# Antibody Fv substitutions against an S23 ribosomal protein

Target, an S23 ribosomal protein from Bacillota: MFFQKMIVWDKAKKLTIDTYRLVKFLPKEELYSLSDQMRRAAISIISNIAEGSGRVTARETRYFLGIARGSVNELHAQLIVCQELEYLTQAQVKPLMALSDEVRRMLTSLIAKESYD

Starting Fv, numbered sequentially along each chain: VH: EVQLQESGPSLVKPSQTLSLTCSVTGDPVKSNQWSWIRKFPGNKLEYMGYITRLGNPNYHPSLKSRISITRDTSKNQYYLQLNSVTTEDTATYYCASSSEFVWGAGTTVTVSS VL: DIVLTQSPATLSVTPGDSVSLSCRASQSVLKALHWYQQKSHESPRLLIKYGDERNSGIPSRFSGSGSGTDFTLSINSVETEDFGMYFCQQVLSQNATFGGGTKLEIK

Predicted complex (target, then binder):
Amino acid sequence: MFFQKMIVWDKAKKLTIDTYRLVKFLPKEELYSLSDQMRRAAISIISNIAEGSGRVTARETRYFLGIARGSVNELHAQLIVCQELEYLTQAQVKPLMALSDEVRRMLTSLIAKESYD
Amino acid sequence: EVQLQESGPSLVKPSQTLSLTCSVTGDPVKSNQWSWIRKFPGNKLEYMGYITRLGNPNYHPSLKSRISITRDTSKNQYYLQLNSVTTEDTATYYCASSSEFVWGAGTTVTVSS
Amino acid sequence: DIVLTQSPATLSVTPGDSVSLSCRASQSVLKALHWYQQKSHESPRLLIKYGDERNSGIPSRFSGSGSGTDFTLSINSVETEDFGMYFCQQVLSQNATFGGGTKLEIK
């Protein structure tokens, strides 16, 4: 599929997989709250990138890439909360926060390109 | 600049308790995560445990029954207590900051009669 | 426990050679892996953090790569001061662990 060739999709996929691995360190009482919300935010990123890549118009593409970027911000905020609650250490969250920033920057660039088409 | 200095006895008898102090300068002890690490003869490193910014300790499972890591924020120090030592606890003990990647110079503790 | 296996155990080289040291984790540690150098009678010195970030003050001949389970420390053109022990450490789990080390020695 075309979206599988996109660098941003590959990076977002890695972010999703790593999020699934990292939430296993959260307390069991968060299984159906913070852990679940983080998994959903991660899945929303890859799903909306794939959705936007299949759209015909630039406006439609920007719409779904915008949703994906919003989900990146949500996940990033959730990682900050995990660190502040000491559910996760700085060493655990830093790789995912760095990857989320990279994905956000790529989405921002792609959205800007679609604005001129 | 963060600096860490270990202090305590260099010789401890078997079955006694090993008590070490890490004095921290350049950063408040309450603001960071601090760990104890030891190096055995033969260059094996073991991560013993840490105390978090909120004061919660975490210990290596093999040591959990006899280790305690505590801190005193007013003295800017944190501590290692290892109960019921044996000769296998002979090692160089290091305190270290997790977020600054700074290690103390280390203190060698020998456990022998 | 996450086991780190370092290879080779000993690496004999001539100054000027380029080398690669391996660290393999028993399960993914994401990029939560650090590399340390330790010379005789010294405390460990951080070289690379988070898989590939060179620590401040570390010469550019040192580099790290990898994520997940396979990590590499590379030294381009080994210098005489580089001989000593090299350790990897994972910090993903609360029970952080070290690898067994690689001794870099003069041939």
């Amino acid at each position: 599929m075309f979206f599988q060739k996109m660098i941003v999709w590959d990076k977002a996929k890695k972010l999703t997989i790593d999020t699934y691995r990292l939430v296993k360190f959260l307390p069991k009482e968060e299984l159906y709250s913070l852990s679940d919300q983080m998994r959903r935010a991660a899945i929303s990123i890859i799903s909306n990138i794939a959705e936007g890549s299949g759209r015909v118009t630039a406006r439609e593409t920007r719409y779904f890439l915008g949703i994906a970027r919003g989900s990146v911000n949500e996940l990033h905020a959730q990682l900050i909360v995990c660190q502040e609650l000491e559910y996760l250490t700085q060493a655990q969250v830093k790789p995912l926060m760095a990857l989320s920033d990279e994905v956000r920057r790529m989405l921002t660039s792609l959205i800007a390109k679609e604005s001129y088409d | 600049e963060v600096q860490l200095q270990e202090s305590g006895p260099s010789l401890v008898k078997p079955s006694q308790t090993l008590s070490l102090t890490c004095s921290v300068t350049g950063d408040p002890v309450k603001s960071n995560q601090w760990s104890w690490i030891r190096k055995f003869p033969g260059n094996k490193l073991e991560y013993m445990g840490y105390i978090t910014r909120l004061g919660n300790p975490n210990y290596h499972p093999s040591l959990k029954s006899r280790i305690s890591i505590t801190r005193d924020t007013s003295k800017n120090q944190y501590y290692l207590q290892l109960n019921s030592v044996t000769t296998e606890d002979t090692a160089t003990y290091y305190c270290a900051s997790s977020s600054e990647f700074v290690w103390g110079a280390g203190t060698t503790v020998t456990v022998s009669s | 426990d996450i086991v780190l296996t370092q290879s080779p155990a000993t690496l004999s080289v001539t100054p000027g050679d380029s080398v690669s040291l391996s660290c393999r984790a028993s399960q993914s540690v994401l990029k939560a892996l650090h590399w340390y150098q330790q010379k005789s009678h010294e405390s460990p010195r951080l070289l690379i953090k988070y898989g590939d970030e060179r620590n401040s003050g570390i010469p550019s001949r040192f580099s790290g790569s990898g994520s997940g389970t396979d990590f590499t420390l590379s030294i381009n053109s080994v210098e005489t001061e580089d001989f000593g022990m090299y350790f990897c450490q994972q910090v993903l789990s609360q029970n952080a662990t070290f690898g067994g080390g690689t001794k870099l020695e003069i041939k």

All structures and binding changes were computed rather than measured.

## Design 1

VH Thr52Ile + VH Asn56Phe + VL Leu92Thr replaced a hydrogen-bond partner of target Glu86, a marginal neighbour of it, and a leucine against target Phe25. The predicted hold on the target was far looser. No reliable binding arrangement emerged. Isoleucine lacks threonine's hydroxyl, which may have mattered, but the substitutions were not separated.

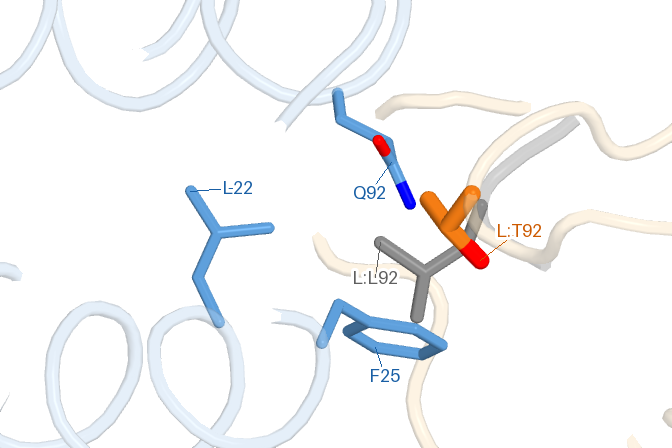
VL Leu92Thr overlaid on the starting pose near target Leu22, Phe25 and Gln92 (old side chain gray, new orange, target blue). Throughout, dashed lines are the polar contacts of just the one model drawn; only those that persist from model to model count as bonds in the text.

## Design 2

In VH Gln33Thr + VH Leu54Tyr + VH Ser99His, the old residues grazed target Thr89, leaned on Glu86 and skimmed Gln90, respectively. The variant was predicted to be a looser partner. Tyr54 and His99 hydrogen-bonded to target Glu84 and Gln90. Those gains perhaps failed to offset the lost bonds to target Glu86 from the VH 54 backbone and the VH Arg53 side chain.

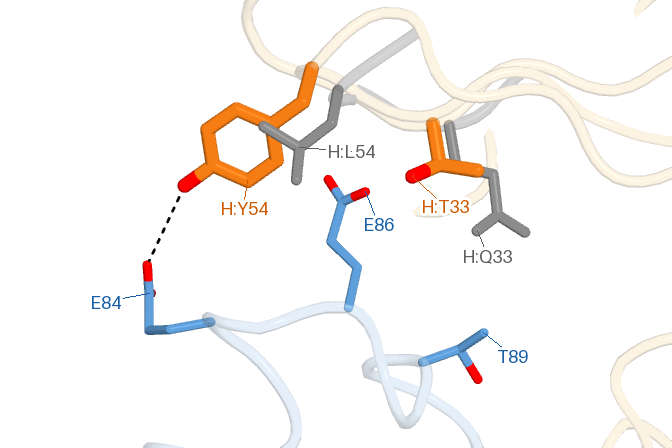
VH Leu54Tyr and VH Gln33Thr with target Glu84, Glu86 and Thr89.

## Design 3

VH Arg53Leu + VL Tyr50Val removed a salt bridge to target Glu86 and a ring resting on target Ala91, Lys94 and Pro95. The variant was modelled as a far worse binder than the current lead. Its placement was uncertain. Valine probably could not cover the same surface, though the lost charge may also have contributed.

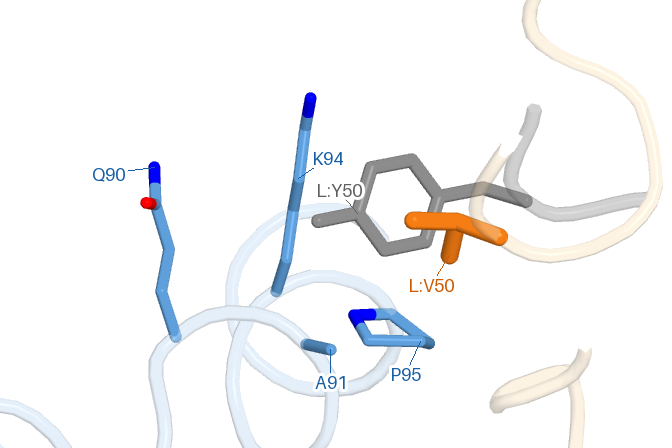
VL Tyr50Val with target Gln90, Ala91, Lys94 and Pro95.

## Design 4

VL Ser28Asn changed a CDR-L1 residue lying against target Arg21. Predicted affinity was essentially unaltered, and the starting design remained the lead. Asparagine kept the contact, suggesting that either small polar residue suited it.

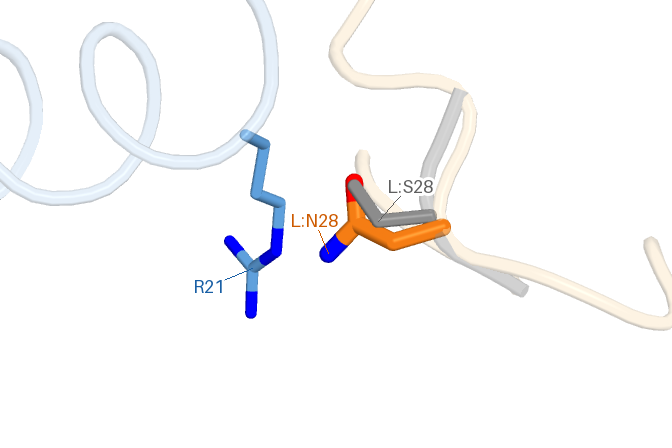
VL Ser28Asn beside target Arg21.

## Design 5

VH Leu54Lys + VL Ala32Thr replaced the leucine against target Glu86 and an alanine just reaching target Ala91 and Pro95. The variant was expected to bind more tightly and became the current lead. Lys54 kept the Glu86 contacts and hydrogen-bonded to the target Glu84 backbone, while Thr32 settled against Pro95. A flexible, positive side chain plausibly suited this acidic patch, although either substitution could have helped. The VH Arg53 salt bridge disappeared.

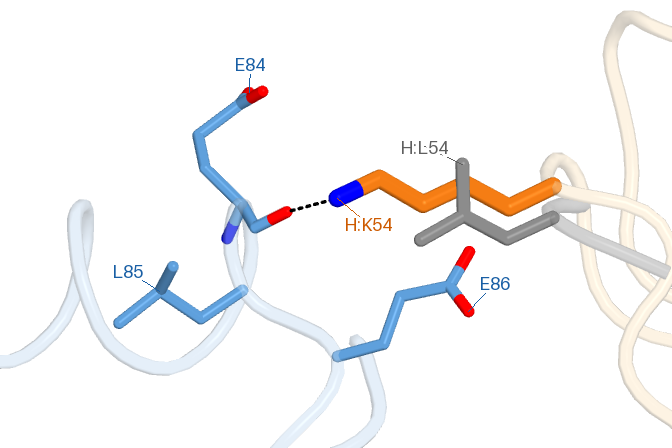
VH Leu54Lys with target Glu84, Leu85 and Glu86.

## Design 6

In VH Asn32Gly + VH Thr52Ser + VL Leu92Trp, the asparagine had no lasting target contact, the threonine bonded to target Glu86, and the leucine touched target Phe25 and bonded through its backbone to Gln92. Grafting these onto the current lead improved its predicted grip, and all were carried forward. Both hydrogen bonds survived, and Trp92 spread across target Arg21, Leu22, Phe25 and Gln92. The larger ring likely filled this partly hydrophobic surface better, though it was not tested alone.

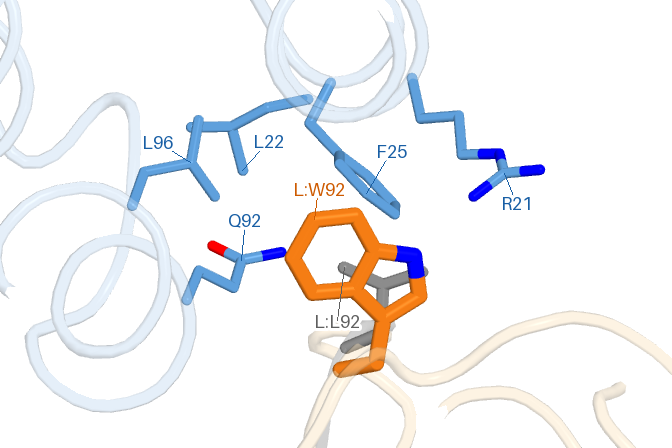
VL Leu92Trp with target Arg21, Leu22, Phe25, Gln92 and Leu96.

## Design 7

VH Ser52His + VH Asn56Leu + VL Leu30Gly replaced residues now hydrogen-bonded to target Glu86 and a leucine touching target Asp18 and Pro95. The computed hold was far looser. The complex could not be modelled reliably, possibly because the polar contacts were disturbed while glycine left a gap.

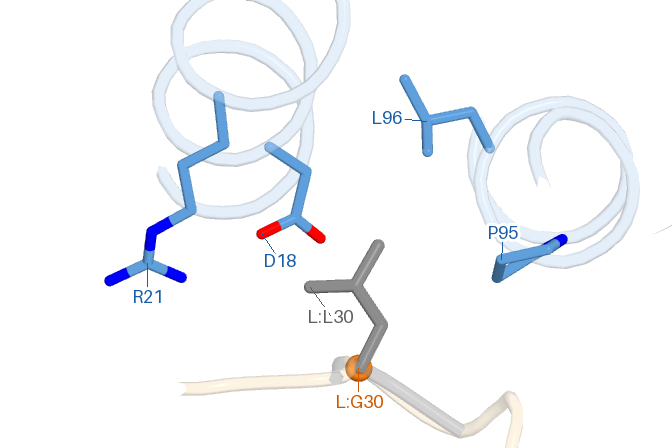
VL Leu30Gly overlaid on the earlier pose near target Asp18, Arg21, Pro95 and Leu96.

## Design 8

VL Leu30Val shortened the side chain touching target Asp18 and Pro95. This was predicted to make a tighter partner and became the current lead. Valine retained those contacts, VL Ser28 and VL Lys31 regained target Arg21 and Pro95, and VL Thr32 hydrogen-bonded to the target Ala91 backbone. The compact side chain apparently let CDR-L1 seat better.

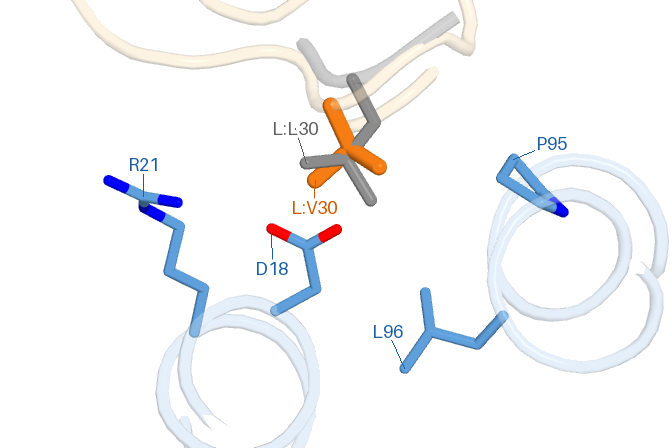
VL Leu30Val with target Asp18, Arg21, Pro95 and Leu96.

## Design 9

VL Tyr50Arg replaced the CDR-L2 ring covering target Ala91, Lys94 and Pro95. The variant was modelled as a far worse binder than the current lead. Arginine lost Ala91 and Pro95 and put positive charge beside Lys94, whose salt bridge to VL Glu53 broke. Lost packing and repulsion probably both contributed.

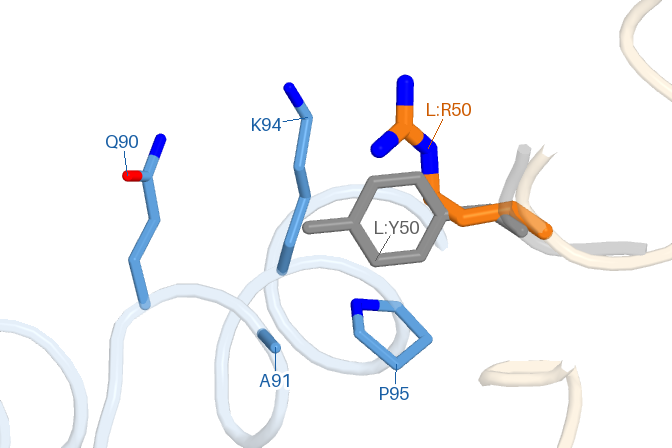
VL Tyr50Arg with target Gln90, Ala91, Lys94 and Pro95.

## Design 10

VH Arg53His + VL Tyr50Asn + VL Val91Leu changed an arginine now only brushing target Gln83 and Glu86, the same tyrosine, and a valine against target Ala91. Predicted affinity was severely compromised. No dependable structure resulted. Losing the tyrosine was the likeliest cause, given design 9.

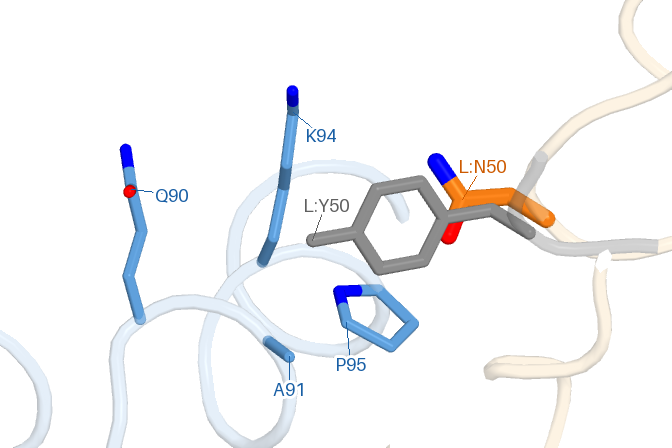
VL Tyr50Asn with target Gln90, Ala91, Lys94 and Pro95.

## Design 11

In VH Lys30Thr + VH Ser99Asp + VL Val91Met, the lysine had no persistent target contact, the serine skimmed target Gln90, and the valine rested on target Ala91. The variant was expected to bind more tightly and became the current lead. Asp99 fitted against Gln90, and the VH Arg53 backbone bonded to target Glu86 again. However, Met91 only grazed the target and the VL Glu53 salt bridge vanished, so the contacts did not clearly explain the gain.

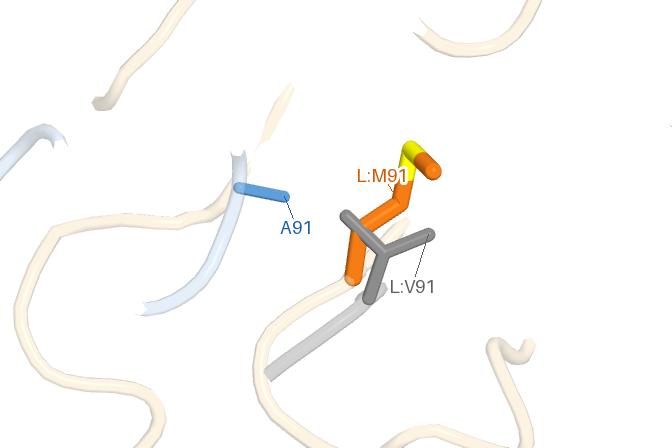
VL Val91Met beside target Ala91.

## Design 12

VL Thr32Ser + VL Ser93Ile changed a threonine that touched target Ala91 and bonded to its backbone, and a serine at the fringe of target Phe25 and Gln92. Together they loosened the current lead's predicted grip. Ser32 kept the bond but lost the packing, Ile93 reached Phe25, and VL Ser28 left target Arg21. The missing methyl or the added bulk may have unsettled the fit.

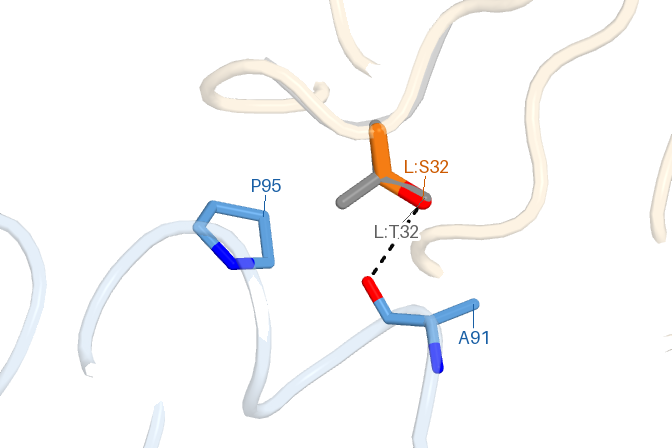
VL Thr32Ser with target Ala91 and Pro95.

## Design 13

VH Asp99Ser + VL Ser28Phe + VL Tyr50Asn replaced residues against target Gln90, Arg21 and the Ala91/Lys94/Pro95 patch, respectively. The modelled hold was far looser. Phe28 still met Arg21, but Ser99 hardly reached Gln90 and Asn50 lost steady contact altogether. Asparagine was presumably too small and polar to replace the ring.

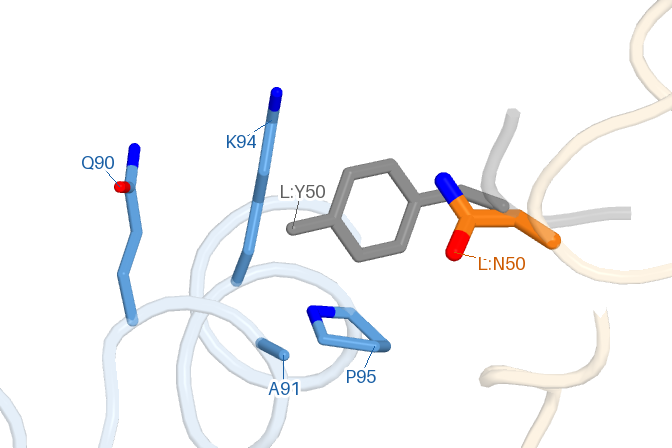
VL Tyr50Asn with target Gln90, Ala91, Lys94 and Pro95.

## Design 14

VL Val30Ile + VL Ser93Arg enlarged the valine against target Asp18 and the serine bordering target Phe25 and Gln92. The variant was predicted to be a looser partner. Ile30 kept Asp18 and Arg93 reached Phe25, but VL Ser28 again left target Arg21. Extra bulk at either position may have shifted CDR-L1.

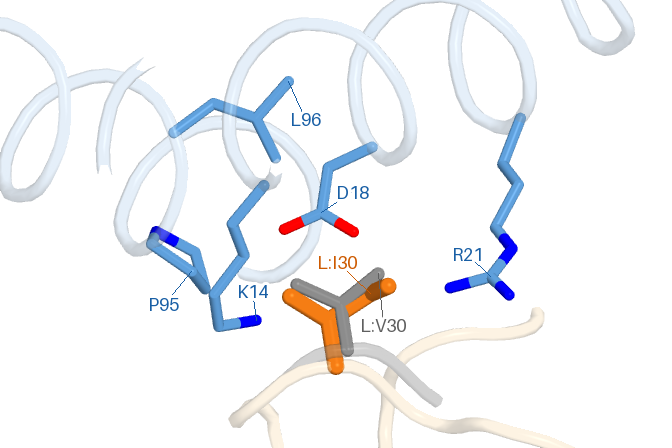
VL Val30Ile with target Lys14, Asp18, Arg21, Pro95 and Leu96.

## Design 15

In VH Tyr50Gly + VL Ser28Ile + VL Ser93Arg, the old residues brushed target Thr89, lay against Arg21 and bordered Phe25, respectively. The variant was computed to be a far worse binder than the current lead. Ile28 and Arg93 touched Arg21 and Phe25, Gly50 made no lasting contact, and the VH Arg53 backbone lost target Glu86. The VH tyrosine may have supported CDR-H2, but its role was not isolated.

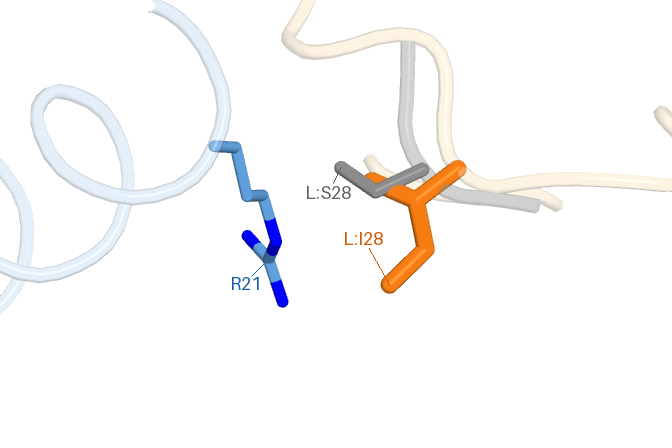
VL Ser28Ile beside target Arg21.

## Design 16

VH Asp99Gln + VL Tyr50His replaced the aspartate against target Gln90 and the ring over target Ala91, Lys94 and Pro95. Predicted affinity was badly compromised. Gln99 scarcely met Gln90, and His50 retained only Lys94, suggesting that a smaller, more polar ring could not cover the patch.

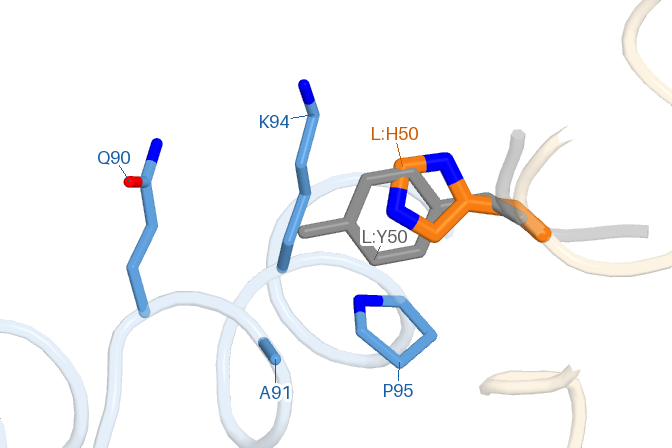
VL Tyr50His with target Gln90, Ala91, Lys94 and Pro95.

## Final design and what the predictions favor

Design 11 was the best overall, with a confidently modelled interface and far stronger predicted binding than the start. It carried VH Lys30Thr + Asn32Gly + Thr52Ser + Leu54Lys + Ser99Asp and VL Leu30Val + Ala32Thr + Val91Met + Leu92Trp.

Final sequence: VH: EVQLQESGPSLVKPSQTLSLTCSVTGDPVTSGQWSWIRKFPGNKLEYMGYISRKGNPNYHPSLKSRISITRDTSKNQYYLQLNSVTTEDTATYYCASSDEFVWGAGTTVTVSS VL: DIVLTQSPATLSVTPGDSVSLSCRASQSVVKTLHWYQQKSHESPRLLIKYGDERNSGIPSRFSGSGSGTDFTLSINSVETEDFGMYFCQQMWSQNATFGGGTKLEIK

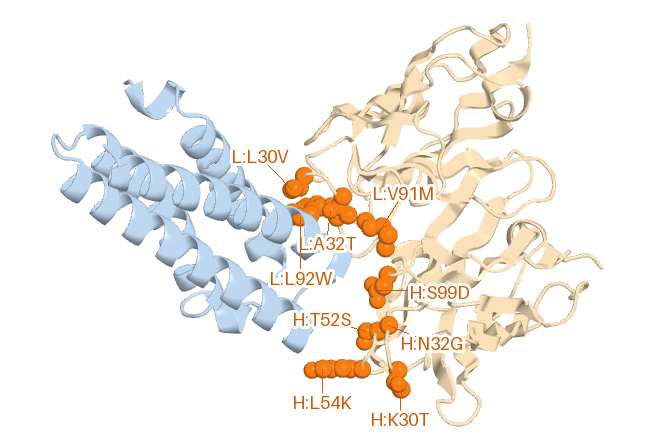
The final complex, with the target pale blue, the binder pale orange and substituted side chains as orange spheres.

The predictions favored tyrosine at VL 50 over target Ala91, Lys94 and Pro95, and compact valine at VL 30 against target Asp18. Both were supported by single substitutions. Small polar residues suited VL 28, beside target Arg21.

Combined substitutions pointed to a large aromatic at VL 92 over target Leu22 and Phe25, threonine at VL 32 against target Ala91, and aspartate at VH 99 beside target Gln90. Around target Glu84 and Glu86, they favored a small hydroxyl side chain at VH 52, lysine at VH 54 and backbone hydrogen bonds from CDR-H2. The starting salt bridges appeared dispensable.

The predictions argued most clearly against replacing VL Tyr50, including with a positive charge beside target Lys94. More tentatively, they disfavored bulk at VL 93, hydrophobic residues at VH 56 and removal of VH Tyr50.